Designing a nanobody against a bacterial RNA pyrophosphohydrolase

The target is a bacterial RNA pyrophosphohydrolase: MVKDSNYRLNVGIIIVNDNGKLLLCKRSNSNNWQFPQGGIDFGEKPLNAAIRETFEEVGIKSNCIEMIAETNNWYKYDVPINKRKKNFLQKKFLGQKQKWFLFKLIKNCKVSFANDPANEFEEHKWVSYWHPITKIVSFKKDVYRNALLEFKETYSNMFSNKN

The starting nanobody, numbered sequentially along its chain, is: EVQLLESGGGLVQPGGSLRLSCAASGRSIERYVLAWFRQAPGKERELVSEIEPDGSTGYADSVKGRFTISRDNSKNTLYLQMNSLKPEDTAVYYCNAVWYRGPYYYEYWGQGTLVTVSS

All structures and binding changes here are computed predictions, and none has been confirmed by measurement.

The first candidate, R27W/Y104F, is predicted to reduce affinity compared with the starting design. Beforehand, binder R27 in CDR1 rests against target P117, and binder Y104 in CDR3 lies against the target's own R27. The variant cannot be placed reliably on the target, so its contacts offer no explanation, and we cannot blame either replacement alone. The starting sequence remains the working design.

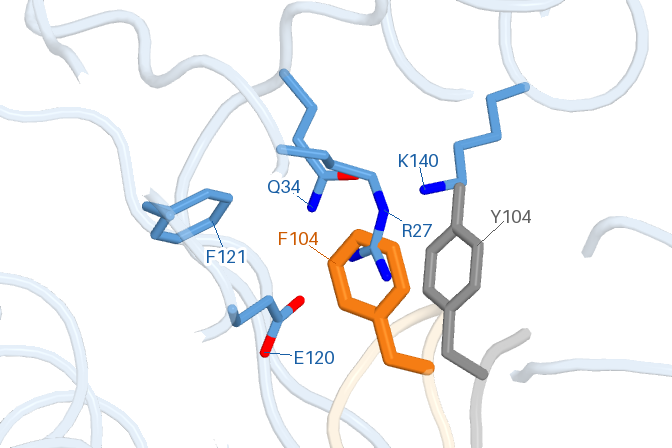
Y104F, laid onto the earlier design's pose near target R27, Q34 and E120, with the old side chain gray, the new one orange and target residues blue. In every panel, a dashed line is a polar contact in that particular model; only those that persist from model to model count as bonds in the text.

The computed affinity of the Y100L variant, set against the working design, comes out behind. Binder Y100, in CDR3, sits against target R8, K85 and Q90. No dependable bound structure emerges for the leucine, but a reasonable inference is that these long polar side chains favor a broad aromatic face over a shorter, branched hydrocarbon. We keep Y100.

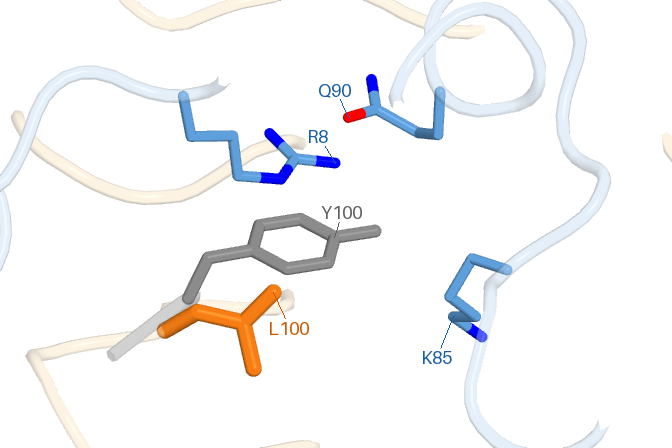
Y100L, laid onto the earlier design's pose, with target R8, K85 and Q90.

Predicted binding after E52G, relative to the working design, moves upward. The glutamate, in CDR2, touches target L89 and hydrogen-bonds to target Q90, whereas the glycine only grazes L89. Binder V33 and E50 also lose their contacts with Q90, while binder R101 in CDR3 gains a salt bridge to target E56. Removing the side chain may let the nanobody settle so that R101 better engages the target's acidic cluster, which would make a local hydrogen bond worth giving up. E52G joins the working design.

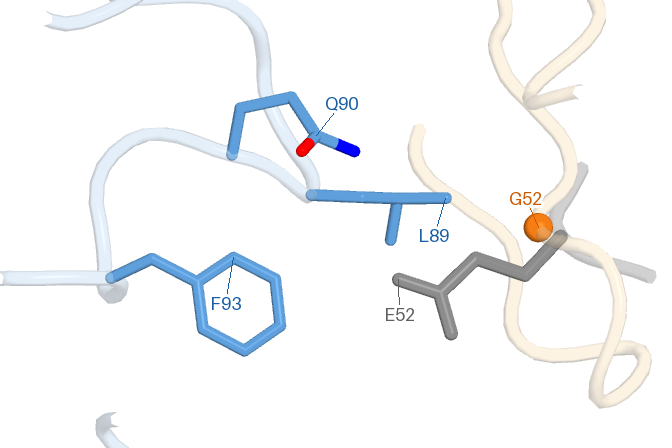
E52G with target L89, Q90 and F93.

The binder bearing G58N/P103S/Y104G/Y105D is expected to stick to the target far worse than the working design. Binder G58 in CDR2 only brushes target F88 and L89, but the CDR3 residues are well engaged: P103 with target V79, F139 and K140, Y104 with target R27, and Y105 with target K85. The variant has no trustworthy pose. Stripping rings from consecutive positions plausibly removes much of the loop's contact surface, though no single replacement is isolated. None is kept.

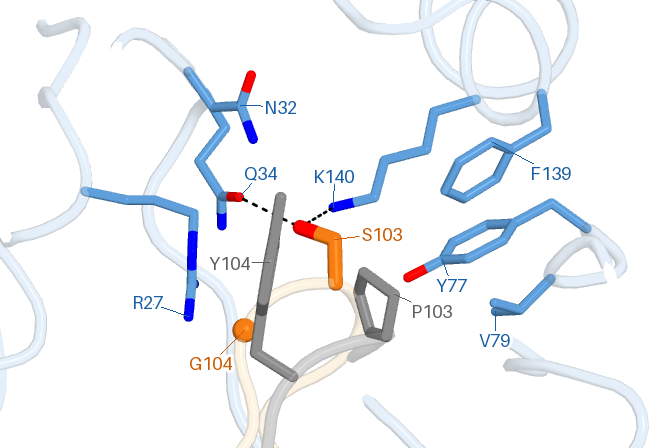
P103S and Y104G with target R27, Y77, V79, F139 and K140.

S56W/G58R, compared with the working design, is predicted to reduce affinity sharply. Both positions are small CDR2 residues at the edge of a target loop, with S56 just reaching target L89 and G58 just reaching F88 and L89. Large side chains might crowd this loop, and arginine would bring positive charge toward a stretch containing target K86 and K91. Without a reliable structure of the variant, both ideas remain conjecture. The working design stands.

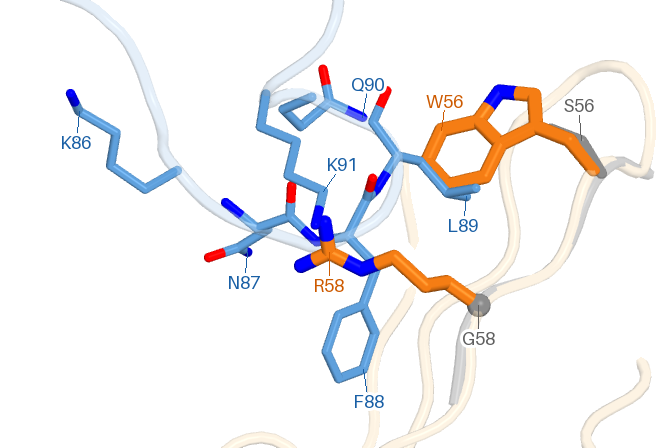
S56W and G58R, laid onto the earlier design's pose, beside target K86 through K91.

The modelled affinity of the Y104S/Y106N variant comes out far behind that of the working design. Binder Y104 leans on target R27, while its CDR3 neighbor Y106 hydrogen-bonds to the same arginine and lies against target A118 and E120. Where the new side chains would sit is uncertain. Shortening both tyrosines at once probably leaves this patch poorly covered, although we cannot tell from this pair which matters more. Both replacements are dropped.

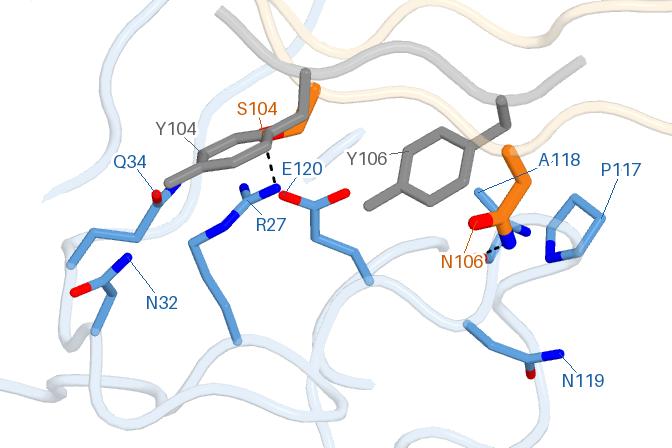
Y104S and Y106N with target R27, A118, N119 and E120.

Per the model, binding after E50D moves downward from the working design. Binder E50, in CDR2, hydrogen-bonds to target N87 and to the backbone of target F88 and L89. Aspartate has the same charge but is one methylene shorter. No clear pose is obtained for it, so we can only infer that reach matters: backbone groups have little freedom to move toward a shorter partner. E50 stays.

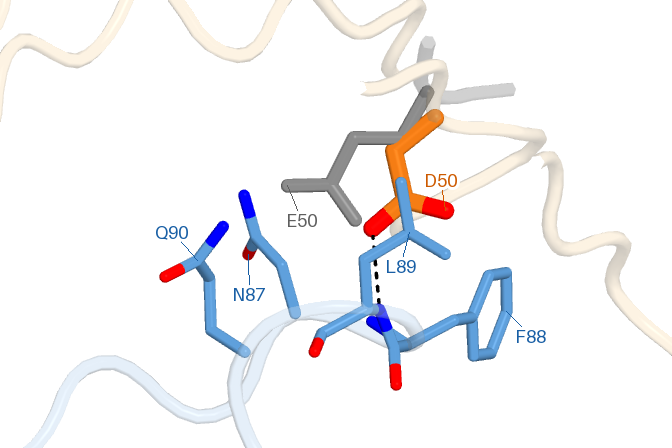
E50D with target N87, F88, L89 and Q90.

The binder bearing R27Q/G58D/P103L/Y108W is predicted to hold the target much less well than the working design. Before the change, binder R27 meets target P117, and binder P103 nestles against target V79, F139 and K140. Binder G58 skims target F88 and L89, as Y108 in CDR3 skims target P117 and A118. With replacements in every CDR and no credible placement of the variant, the contacts cannot identify a cause. We set this candidate aside.

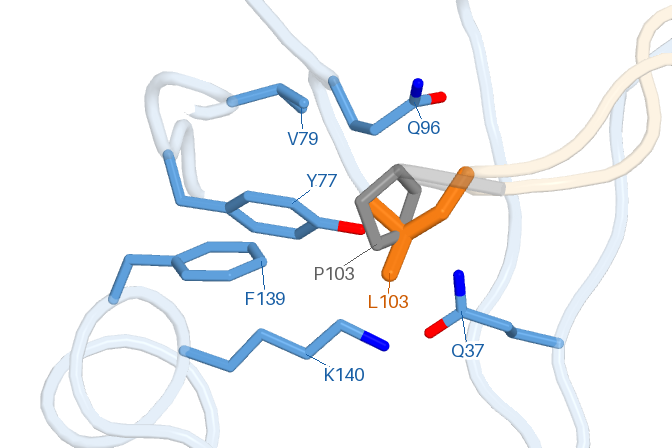
P103L with target Y77, V79, F139 and K140.

P103E, compared with the working design, is predicted to enhance affinity. Like the proline, the glutamate lies against target V79 and F139, but it also hydrogen-bonds to target Y77 and forms a salt bridge with target K140. The backbone of neighboring binder G102 loses its hydrogen bond to target Q96. The trade appears to pay because glutamate suits both parts of this site, offering methylenes to the nonpolar residues and a carboxylate to the polar ones. P103E is carried forward alongside E52G.

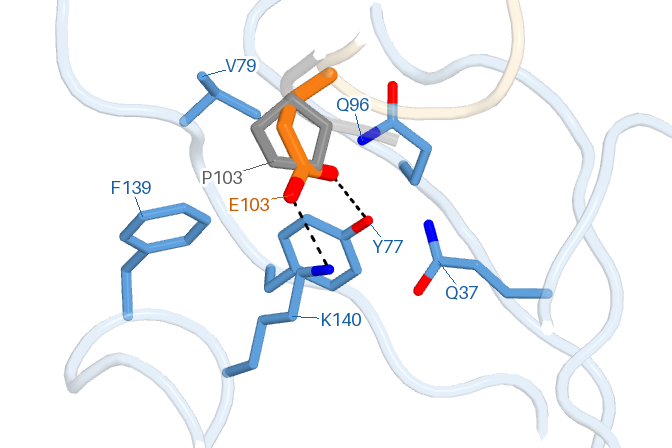
P103E with target Y77, V79, Q96, F139 and K140.

The computed affinity of the I51T/D54W/G58A/E103D variant, set against the working design, comes out far behind. In CDR2, binder I51 and G58 make only glancing contact around target L89, and binder D54 rests on target F42. In CDR3, an aspartate might fall short of target Y77 and K140, which E103 reaches. However, the variant's binding geometry is unresolved, and the CDR2 replacements could equally be responsible. None is adopted.

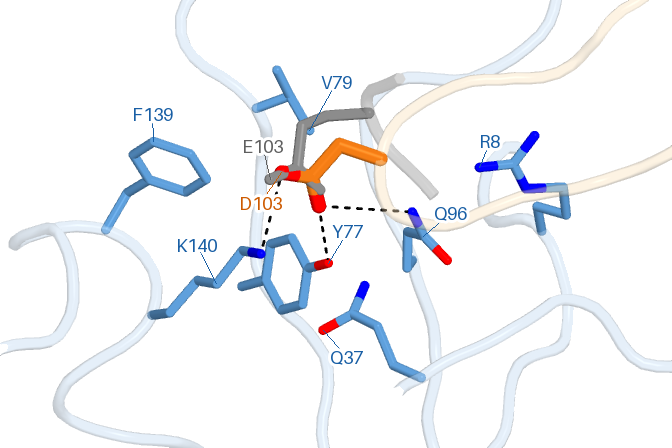
E103D with target Y77, V79, F139 and K140.

Predicted binding after E103W/Y105N, relative to the working design, moves downward. The tryptophan keeps contact with target V79 and F139 and reaches target K83, but it gives up the hydrogen bond to Y77 and the salt bridge to K140. Binder N105 scarcely meets target K85, against which the tyrosine rested, and binder E107 loses its salt bridge to that lysine. A new hydrogen bond from binder Y100 to target N87 apparently does not compensate. Either replacement could account for the decline, and we retain E103 and Y105.

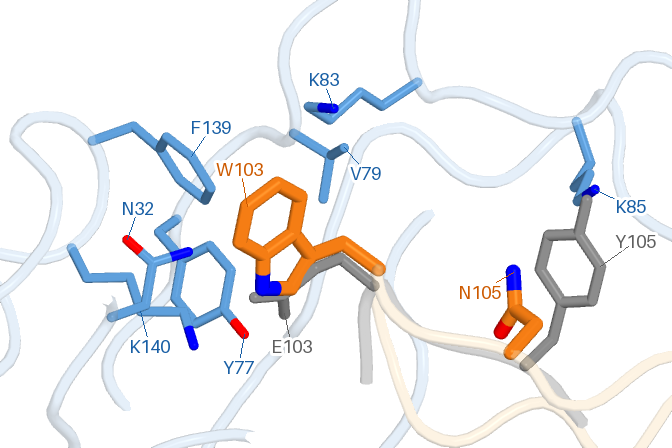
E103W and Y105N with target Y77, V79, K83, K85, F139 and K140.

The binder bearing W99I/Y106G is expected to stick to the target better than the working design. In CDR3, W99 touches target P117, and the isoleucine touches both P117 and A118. Glycine at 106 surrenders the tyrosine's hydrogen bond to target R27 and most of its contact with A118. Meanwhile binder E103 gains a salt bridge to target R27, and binder R101 settles against target A118 and E120. Removing bulk may let the loop seat its charged residues more closely. The credit belongs to the pair, and both enter the working design.

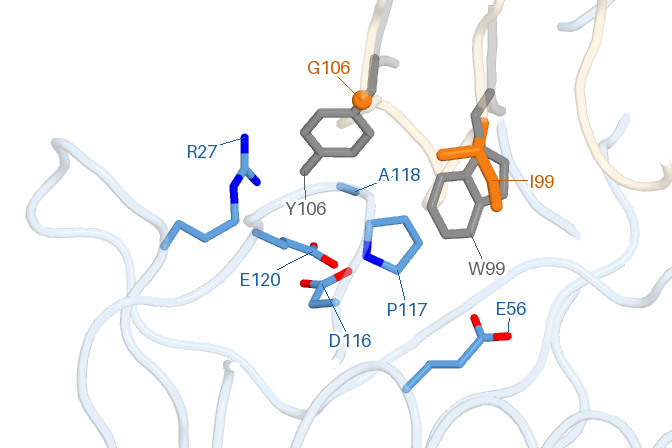
W99I and Y106G with target R27, P117, A118 and E120.

Y104F alone, compared with the working design, is predicted to leave affinity about the same. Binder Y104 now lies against target R27, A118, N119 and E120, and hydrogen-bonds to the backbone of A118 and N119. Phenylalanine keeps the same neighbors without those bonds. This suggests that the ring does the useful work, perhaps because a hydroxyl must give up bonds to water in order to make them with the target. The working design keeps Y104.

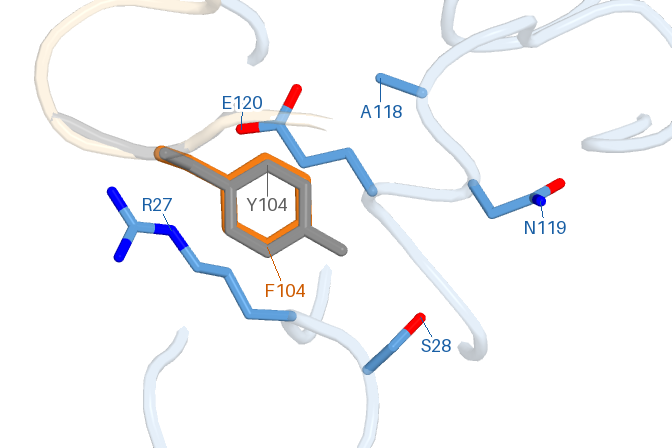
Y104F with target R27, A118, N119 and E120.

The modelled affinity of the Y100R/Y105E variant comes out far behind that of the working design. Both binder tyrosines press against target K85, and Y100 also meets target Q90. A glutamate might in principle pair with that lysine, while an arginine could repel it, but no reliable pose shows what either does. Together with Y100L, the result suggests that this surface favors aromatic rings. Both tyrosines remain.

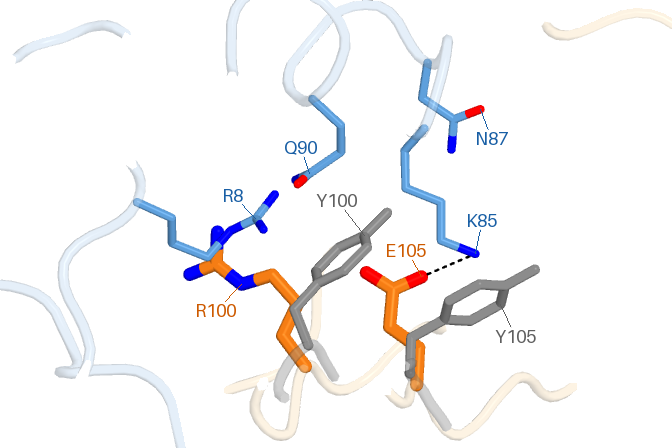
Y100R and Y105E with target R8, K85, N87 and Q90.

Per the model, binding after R27W/E30S/Y104F/Y108L moves upward from the working design. Binder W27 keeps the arginine's contact with target P117 but loses its hydrogen bond to the backbone of target N115. Binder position 30, also in CDR1, has no consistent target contact before or after. F104 stays against target R27 and E120 while letting go of A118 and N119, and L108 only grazes target P117, whose backbone the tyrosine had hydrogen-bonded. Binder R101 leaves target A118, gains a backbone hydrogen bond to target Q37 and comes against target G38.

The local changes are mostly losses and do not explain the improvement, though the reseating of R101 might. R27W/Y104F was unfavorable in the starting design, so the same replacements can fare differently in different company. All four are carried forward as a group.

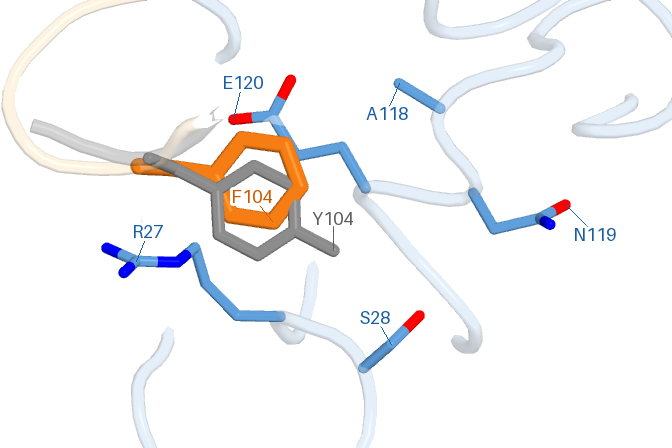
Y104F with target R27, S28, A118, N119 and E120.

The binder bearing Y32N is predicted to stick to the target worse than the working design. Binder Y32, in CDR1, makes only slight contact with target P117 and A118, and the asparagine makes none that persists. Binder F104 gains contact with target A118, but binder W27 leaves target P117, and R101 loses its contacts with target Q37 and G38. The tyrosine may therefore help to position other residues while hardly meeting the target itself. We keep Y32.

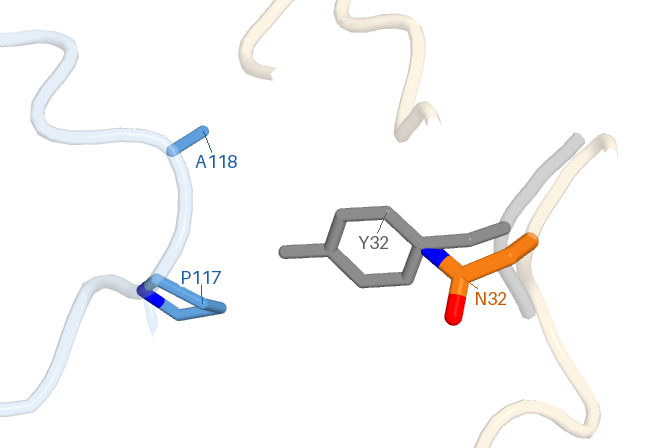
Y32N with target P117 and A118.

The best design overall carries R27W/E30S/E52G/W99I/P103E/Y104F/Y106G/Y108L. It is predicted to bind far better than the starting nanobody, and its interface is modelled with confidence.

Its sequence is: EVQLLESGGGLVQPGGSLRLSCAASGWSISRYVLAWFRQAPGKERELVSEIGPDGSTGYADSVKGRFTISRDNSKNTLYLQMNSLKPEDTAVYYCNAVIYRGEFYGELWGQGTLVTVSS

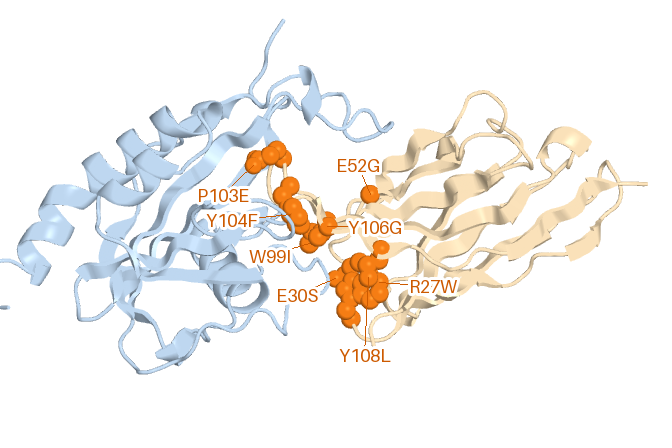
The whole final complex, with the target pale blue, the binder pale orange and the side chains that differ from the start as orange spheres.

Against this target, the predictions favor long charged side chains facing their opposites. Binder R101 pairs with the acidic cluster of target E53, E56, E57, D116 and E120, and binder R31 shares E53 and E56. Neither arginine is ever replaced, so their importance is inferred from contacts. Binder position 103 favors glutamate, which lies along target V79 and F139 and reaches Y77, R27 and K140. Position 50 favors glutamate over aspartate for meeting the target loop from N87 to L89, alongside the binder's framework residue L47.

The predictions also favor aromatic rings at binder positions 100 and 105, beside target K85, and at 104, beside target R27, where tyrosine and phenylalanine serve about equally. They favor keeping binder Y32 and reducing bulk at selected sites, with glycine at 52 and the pairing of I99 with G106. They argue against shortening E50, placing large residues at 56 and 58 together, and trading the rings at 100, 104 and 105 for smaller or charged side chains, though much of that last evidence comes from combined replacements.